# Swapping side chains on a minibinder for an Rrf2 family regulator

A phenylalanine on one of the target's helices, right next to a glycine, sits in the middle of this binding site. The target is a bacterial Rrf2 family transcriptional regulator, and the binder is a helical miniprotein of 74 residues.

Target sequence: MLGKTTEYAIRSLVYIYIQNLKGERPGFKEIARNIDSPEGFTGKVLQIVTRAGLVSSMKGRGGGFFFDNSEKSLSLLEVINVTEGQEFFHKCGFGLKSCDAQNPCPMHDEYVAVRQSFYSLVNRLTIQSLASKVSQNKAVLKRLEITESSID

Starting binder: DPEEATYQEILRLADQVFDGLDDVREKVGPELAKRLEDAFDREFDRAFYRGDDEAAKAVMRKFIPILRFLVDNN

Co-folded model of the target and the binder:
Amino acid sequence: MLGKTTEYAIRSLVYIYIQNLKGERPGFKEIARNIDSPEGFTGKVLQIVTRAGLVSSMKGRGGGFFFDNSEKSLSLLEVINVTEGQEFFHKCGFGLKSCDAQNPCPMHDEYVAVRQSFYSLVNRLTIQSLASKVSQNKAVLKRLEITESSID
Amino acid sequence: DPEEATYQEILRLADQVFDGLDDVREKVGPELAKRLEDAFDREFDRAFYRGDDEAAKAVMRKFIPILRFLVDNN
């Protein structure tokens, strides 16, 4: 359902929030390393979400990415609207331009039910709620791999 | 808005590259996928640091058919 660009955006934002709670403002290179994401692409995604107002940035010494208001939550729905577009939840799952009750696609009823459930989920989940799980070691932002020369 | 359209296209093309890399990893092998990923990252990073969005799109448009071909012939 979600594109990988949206996945990278969500993981980046969660990482930023965790570091901000520690009083740190990570740059895009640090973010890319800690979510195991390509550096240049992470930089581009962060430009996009910053321009959309989902996160703030500052250049120079002491700069980096940060959330201006620690009391405000950011839903996954808000992120998806930016990265997948406003029409993401209105598209037909069968590829038709649009579906409605008068002109349904063959999977209209079943697809609508799944889409509504997914919408409800991403509307409930926030960057902050995901960050809490990561901080409690109940979730991860990257896959941990063990090589012959490294120990995590 | 041409800037917004460029961002939307970059995101769409990037999803195709990442999906293609995952398909190569699964259906061809992780070593080739890693080499292709490294090559893509070098070229995309170069475009990104120049601020050249058209070059970034061109990198993605080059890799997408390469990745598709490898998957389809394995």
């Amino acid at each position: 359902m979600l594109g990988k660009t949206t996945e990278y955006a969500i993981r980046s934002l969660v990482y930023i929030y965790i570091q901000n709670l520690k009083g740190e403002r990570p740059g895009f290179k640090e973010i890319a390393r800690n979510i195991d994401s390509p550096e240049g692409f992470t930089g581009k995604v962060l430009q996009i979400v910053t321009r959309a107002g989902l996160v703030s940035s500052m250049k120079g010494r002491g700069g980096g990415f940060f959330f201006d208001n620690s009391e405000k939550s950011l839903s996954l729905l808000e992120v998806i609207n930016v990265t997948e577009g406003q029409e993401f939840f209105h598209k037909c799952g069968f590829g038709l331009k649009s579906c409605d009750a008068q002109n349904p696609c063959p999977m209209h009823d079943e697809y609508v039910a799944v889409r509504q459930s997914f919408y409800s989920l991403v509307n409930r989940l926030t960057i902050q709620s995901l960050a809490s799980k990561v901080s409690q070691n109940k979730a991860v932002l990257k896959r941990l791999e063990i090589t012959e020369s490294s120990i995590d | 808005d041409p800037e917004e359209a460029t961002y939307q296209e970059i995101l769409r093309l990037a999803d195709q590259v990442f999906d293609g890399l995952d398909d190569v990893r699964e259906k061809v092998g992780p070593e080739l996928a890693k080499r292709l990923e490294d090559a893509f990252d070098r070229e995309f990073d170069r475009a990104f640091y120049r601020g050249d969005d058209e070059a970034a799109k061109a990198v993605m448009r080059k890799f997408i058919p390469i990745l598709r071909f490898l998957v389809d012939n394995n």

That phenylalanine is the target's F41, and binder helices 1 and 2 both reach it. All structures and binding outcomes here come from computation, and none has been measured. Each step makes its swaps in the working design, meaning the best one so far, and is judged against it.

## Step 1: I10D

Binder I10, on helix 1, rests against target K44. With aspartate there, the design ranks far lower, and the swap is dropped.

No reliable pose emerges. An acid beside a lysine sounds attractive, but isoleucine probably covers the lysine's hydrocarbon stem, a job that a short, charged side chain does poorly.

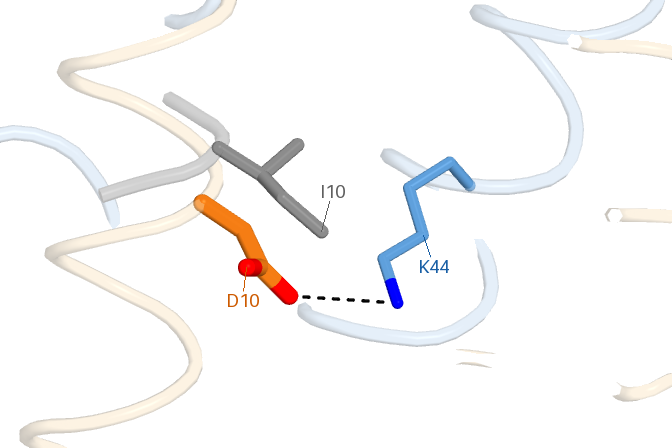
I10D beside target K44, with the old side chain in gray, the new one in orange and the target in blue. Throughout, dashed lines are the polar contacts of just the one model drawn; the description keeps to bonds found in a majority of the models.

## Step 2: F44D

On helix 2, binder F44 lies over target G40 and F41. The aspartate variant is predicted to bind far more weakly, so F44 stays.

This variant cannot be placed on the target with any certainty. Glycine leaves the helix backbone open to a flat ring, and aspartate likely removes that cover while bringing charge to a nonpolar patch.

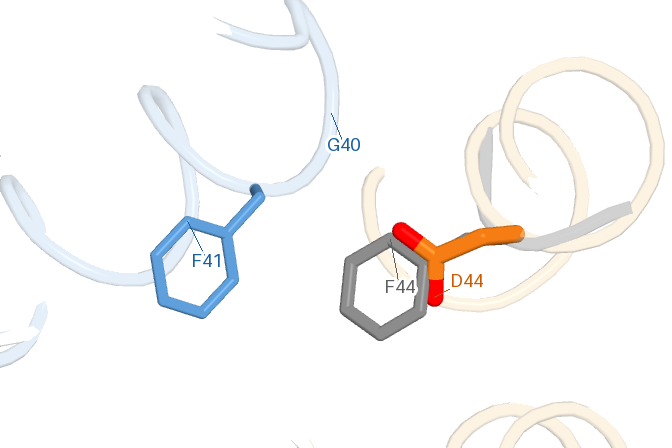
F44D near target G40 and F41, with the variant laid onto the earlier design's pose.

## Step 3: D22N/F48Y

Binder D22 on helix 1 forms a salt bridge with target K4, while binder F48 on helix 2 touches target F28, G40, G43 and K44. The pair ranks lower and is not kept.

N22 has no lasting contact, and Y48 keeps the old ring's neighbors. The cost could come from asparagine at 22 or from accommodating a hydroxyl at 48, and this step cannot separate them.

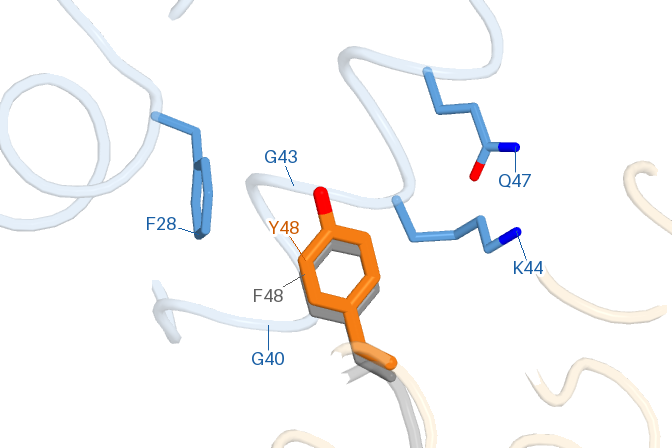
F48Y among target F28, G40, G43, K44 and Q47.

## Step 4: D22W

Binder D22, the partner of target K4, now becomes tryptophan. Predicted binding is much weaker, and the starting design carries on.

There is no dependable pose to inspect. The charge pair is necessarily gone, but the larger problem may be fitting a bulky indole at this edge of the interface.

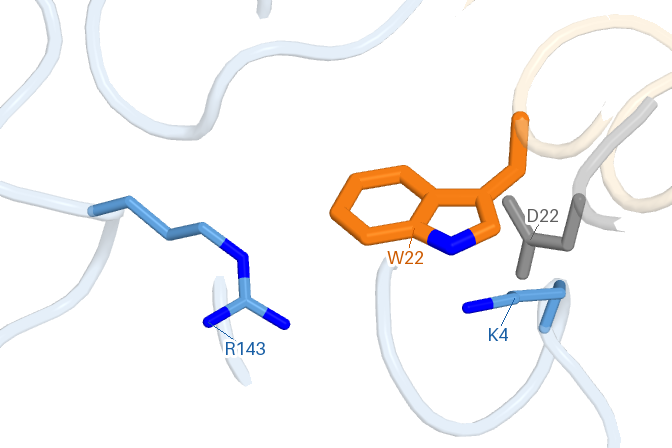
D22W with target K4 and R143.

## Step 5: D41E

Binder D41, on helix 2, leans on P38 in a target loop. Glutamate ranks higher, and D41E enters the working design.

E41 touches the same proline, so the contacts do not explain the gain. Perhaps the extra methylene sits more comfortably against the ring and lets the charge reach water.

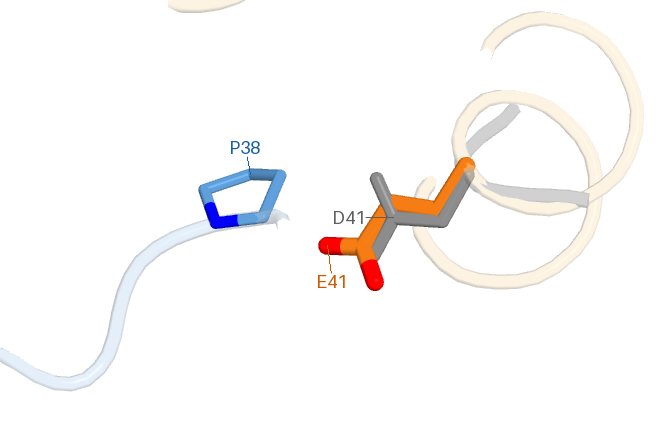
D41E next to target P38.

## Step 6: L11V/D45F

Binder L11 on helix 1 nestles among target T5, I48 and T83. Binder D45 on helix 2 hydrogen-bonds to the backbone of target G40, close to the like-charged target E39. Together, the swaps rank far lower and are discarded.

The prediction settles on no trustworthy pose. Valine shortens a nonpolar side chain and phenylalanine gives up a hydrogen bond, so either could be responsible.

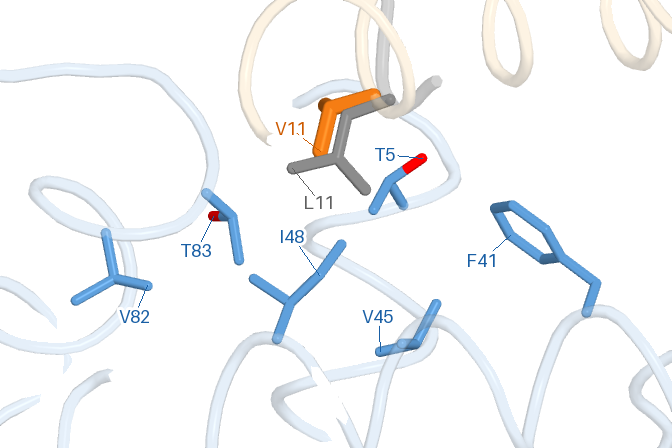
L11V amid target T5, F41, V45, I48, V82 and T83.

## Step 7: L11V

Here valine alone replaces binder L11, the leucine that reaches target T5, I48 and T83. The variant is predicted to bind far more weakly, so leucine remains.

V11 touches only target T5, and binder D15 stops resting against that threonine. Valine seems too short to span the pocket. This swap suffices for a large loss, which leaves the effect of D45F unknown.

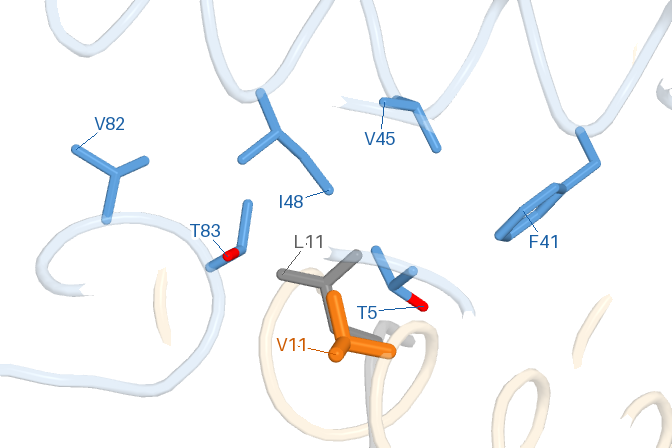
L11V on its own, with target T5, F41, V45, I48, V82 and T83.

## Step 8: Y7D

Binder Y7, on helix 1, lies against target I48 and R51. With aspartate, the design is predicted to bind more tightly, and Y7D joins D41E.

D7 still touches target I48 and forms a salt bridge with target R51. Elsewhere, binder D1 loses its own bridge to that arginine, and binder F44 gains contact with target K44. A well-placed negative charge apparently suits the arginine better than an aromatic ring does.

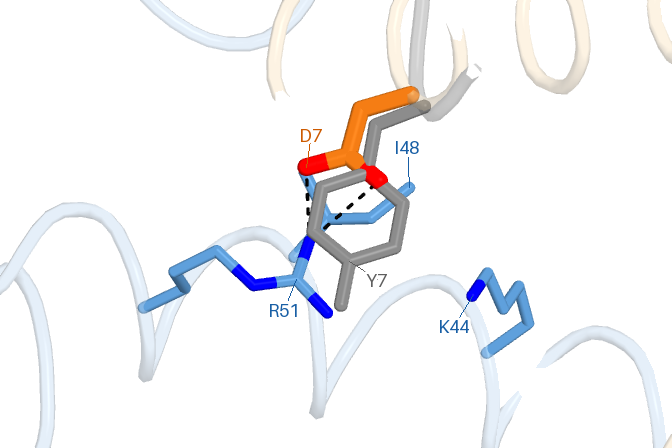
Y7D with target K44, I48 and R51.

## Step 9: L11E

In the working design, binder L11 contacts target T5, F41, I48 and T83. Glutamate ranks much lower and is set aside.

E11 retains only target T5 and I48. Binder Q8 and D15 lose their hydrogen bonds to the backbone of target V82 and T5, respectively, and D15 also leaves target G3. Burying a charge in this largely nonpolar pocket probably unsettles the neighboring stretch of helix 1.

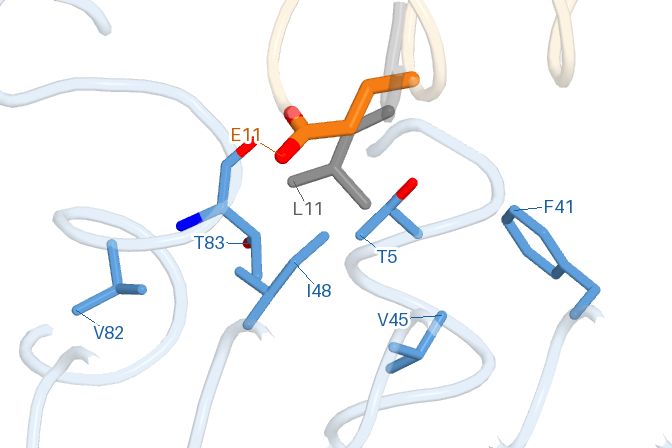
L11E surrounded by target T5, F41, V45, I48, V82 and T83.

## Step 10: V59I

Binder V59 sits on helix 3 and has no consistent contact with the target. Isoleucine ranks about the same, and the working design keeps valine.

I59 makes no persistent contact either, so an added methyl group away from the interface plausibly has little to act on.

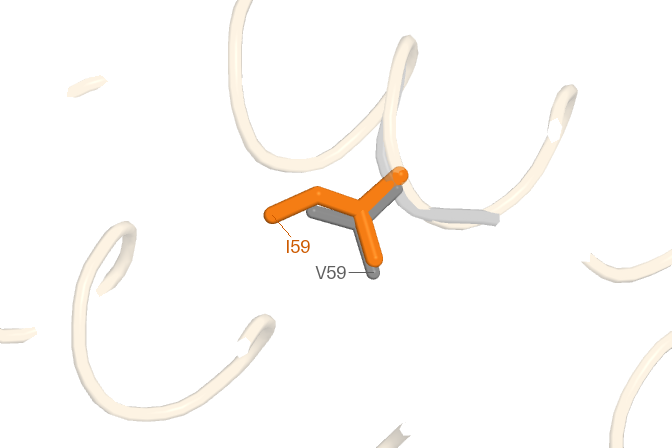
V59I, with no target residue close enough to be drawn.

## Step 11: E3W/L11F

Binder E3, early in helix 1, touches target R51 and forms a salt bridge with it, while binder L11 sits among target T5, F41, I48 and T83. The double swap is predicted to bind more weakly and is not carried forward.

W3 lies against the arginine without a charge pair. F11 trades target F41 for V45, and binder Y49 picks up target K29. The pocket seems able to admit a ring, but the loss cannot be assigned to either swap.

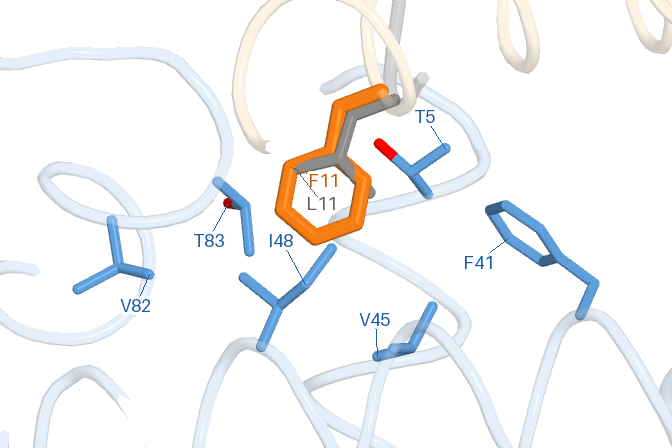
L11F among target T5, F41, V45, I48, V82 and T83.

## Step 12: D22M

Methionine replaces binder D22, which pairs with target K4. Predicted binding is essentially unchanged, and D22 stays.

M22 finds no regular partner, while binder Y49 gains contact with target K29. The salt bridge therefore looks dispensable, which points to tryptophan's bulk as the likelier trouble in step 4.

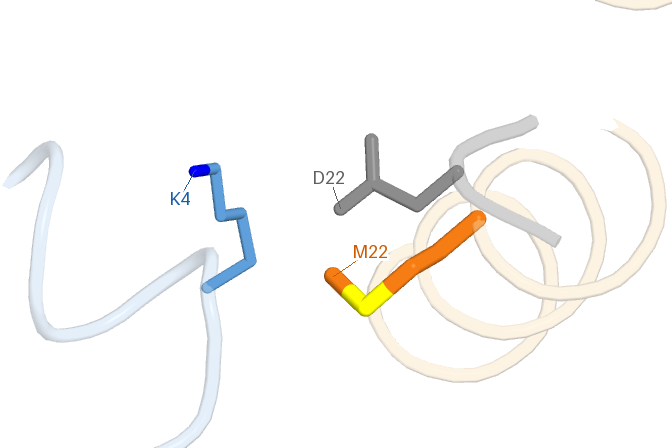
D22M near target K4.

## Step 13: D7W

Binder D7 touches target I48 and pairs with target R51. Tryptophan puts the design far lower in the ranking, so aspartate is retained.

W7 contacts both residues but cannot form the salt bridge, and binder E3 no longer rests on the arginine. With tyrosine also ranking below aspartate, charge appears to matter more here than aromatic surface.

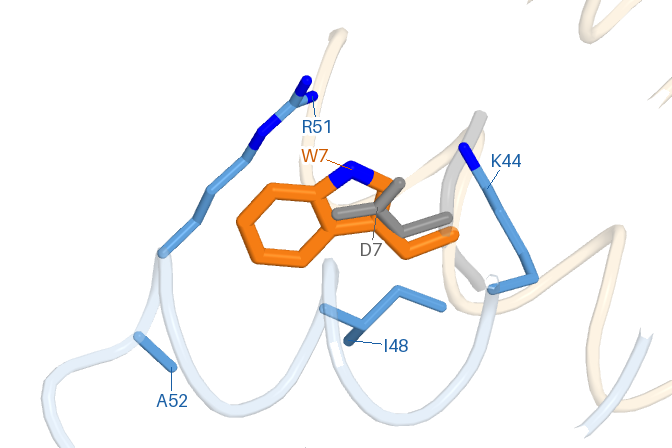
D7W with target K44, I48, R51 and A52.

## Step 14: D45H

Binder D45 hydrogen-bonds to the backbone of target G40 while sitting near the negative charge of target E39. The histidine variant is expected to bind more weakly and is dropped.

H45 touches both residues and hydrogen-bonds to target E39, whose backbone also gains a bond from binder E41. However, the bond to G40 disappears, as does the one from binder Y49 to E39. Those original bonds may be worth more than relief from the charge repulsion.

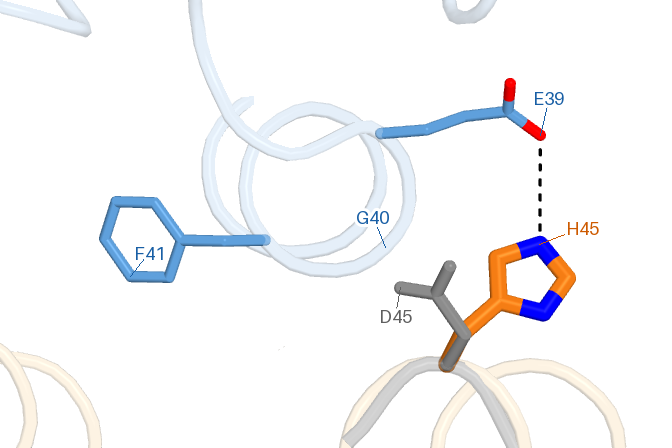
D45H beside target E39, G40 and F41.

## Step 15: A14N

Binder A14, on helix 1, points its methyl group at target F41. Asparagine ranks far lower and is not adopted.

N14 still meets that ring, and binder Y49 gains target K29. But binder D15 loses its close fit against target G3 and T5, and binder F44 loses target K44. A larger, polar side chain probably wedges the surfaces apart.

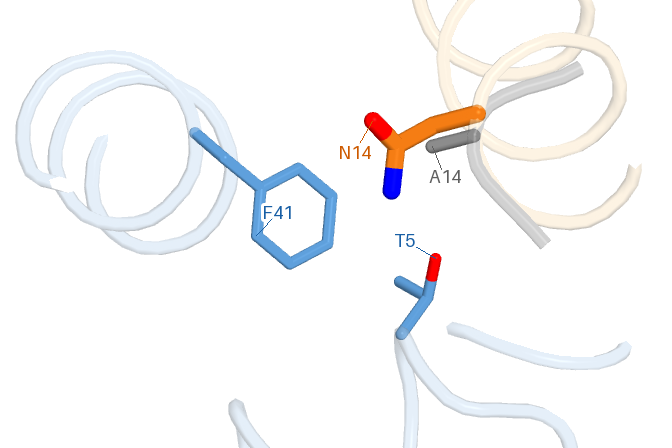
A14N with target T5 and F41.

## Step 16: F48A

The ring of binder F48 spans target F28, G40, G43 and K44. Cut back to alanine, the design is predicted to bind more weakly, so phenylalanine stays.

A48 only grazes target G40, and binder D45 is no longer close to target E39. The shallow surface formed by the target's glycines likely needs a large side chain to cover it.

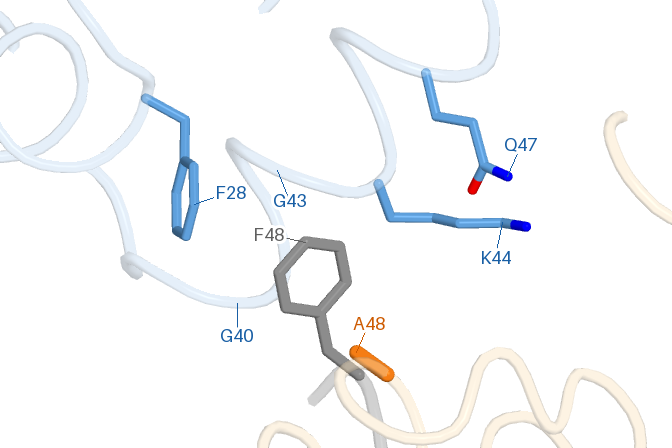
F48A facing target F28, G40, G43, K44 and Q47.

## Step 17: E3Q/A14G

Binder E3 lies against target R51 in a salt bridge, and binder A14 touches target F41. This pair ranks higher, and both swaps enter the working design.

Q3 stays against the arginine without the bridge, while G14 just brushes target T5 and F41. Glycine may let helix 1 sit closer, or binder D7 may make a second acid by the arginine unnecessary. Neither swap is tested alone, so the credit remains undivided.

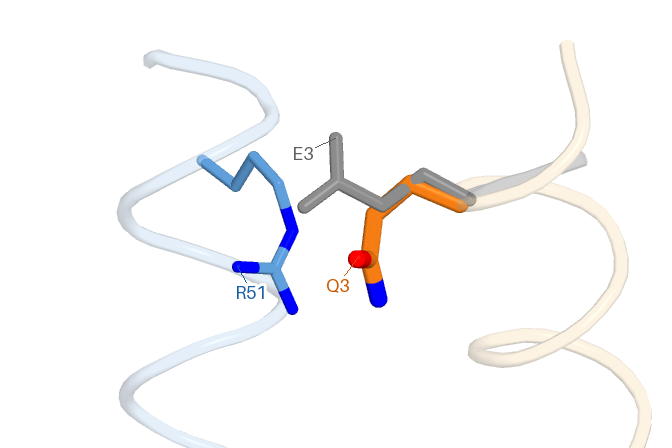
E3Q next to target R51.

## The resulting design: E3Q/Y7D/A14G/D41E

The design from step 17 is the best overall. It ranks far higher than the start, and its interface is predicted with confidence.

Final binder: DPQEATDQEILRLGDQVFDGLDDVREKVGPELAKRLEDAFEREFDRAFYRGDDEAAKAVMRKFIPILRFLVDNN

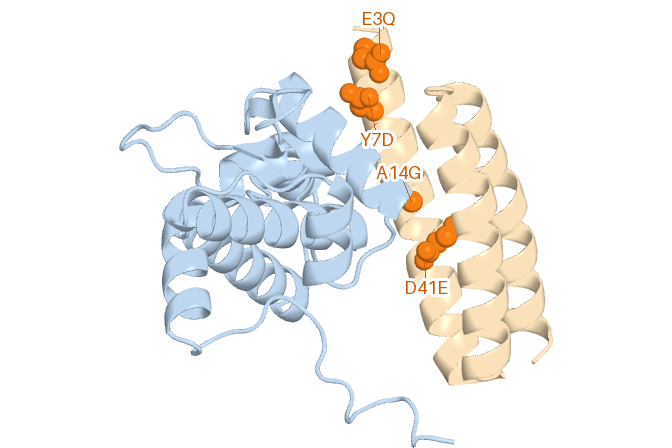
The whole final complex, with the target in pale blue, the binder in pale orange and the side chains that differ from the start as orange spheres.

## What this target wants from a binder

The predictions favor a nonpolar core: binder I10 against target K44, L11 in the pocket of target T5, I48 and T83, and rings at binder 44 and 48 over the surface around target G40. Binder F18 also covers target Y8, P38 and F41, and binder D15 hydrogen-bonds to the backbone of target K4 and T5, though no step tests either position.

Around that core, the higher-ranked designs have aspartate at binder 7 for target R51, glutamate at 41 for target P38, and aspartate at 45 for the backbone of target G40. Binder position 14 appears to need a very small residue, while salt bridges from positions 3 and 22 look optional.

The predictions argue against acids in the core, shorter side chains at 11 or 48, asparagine at 14, histidine at 45, and tryptophan at 7 or 22.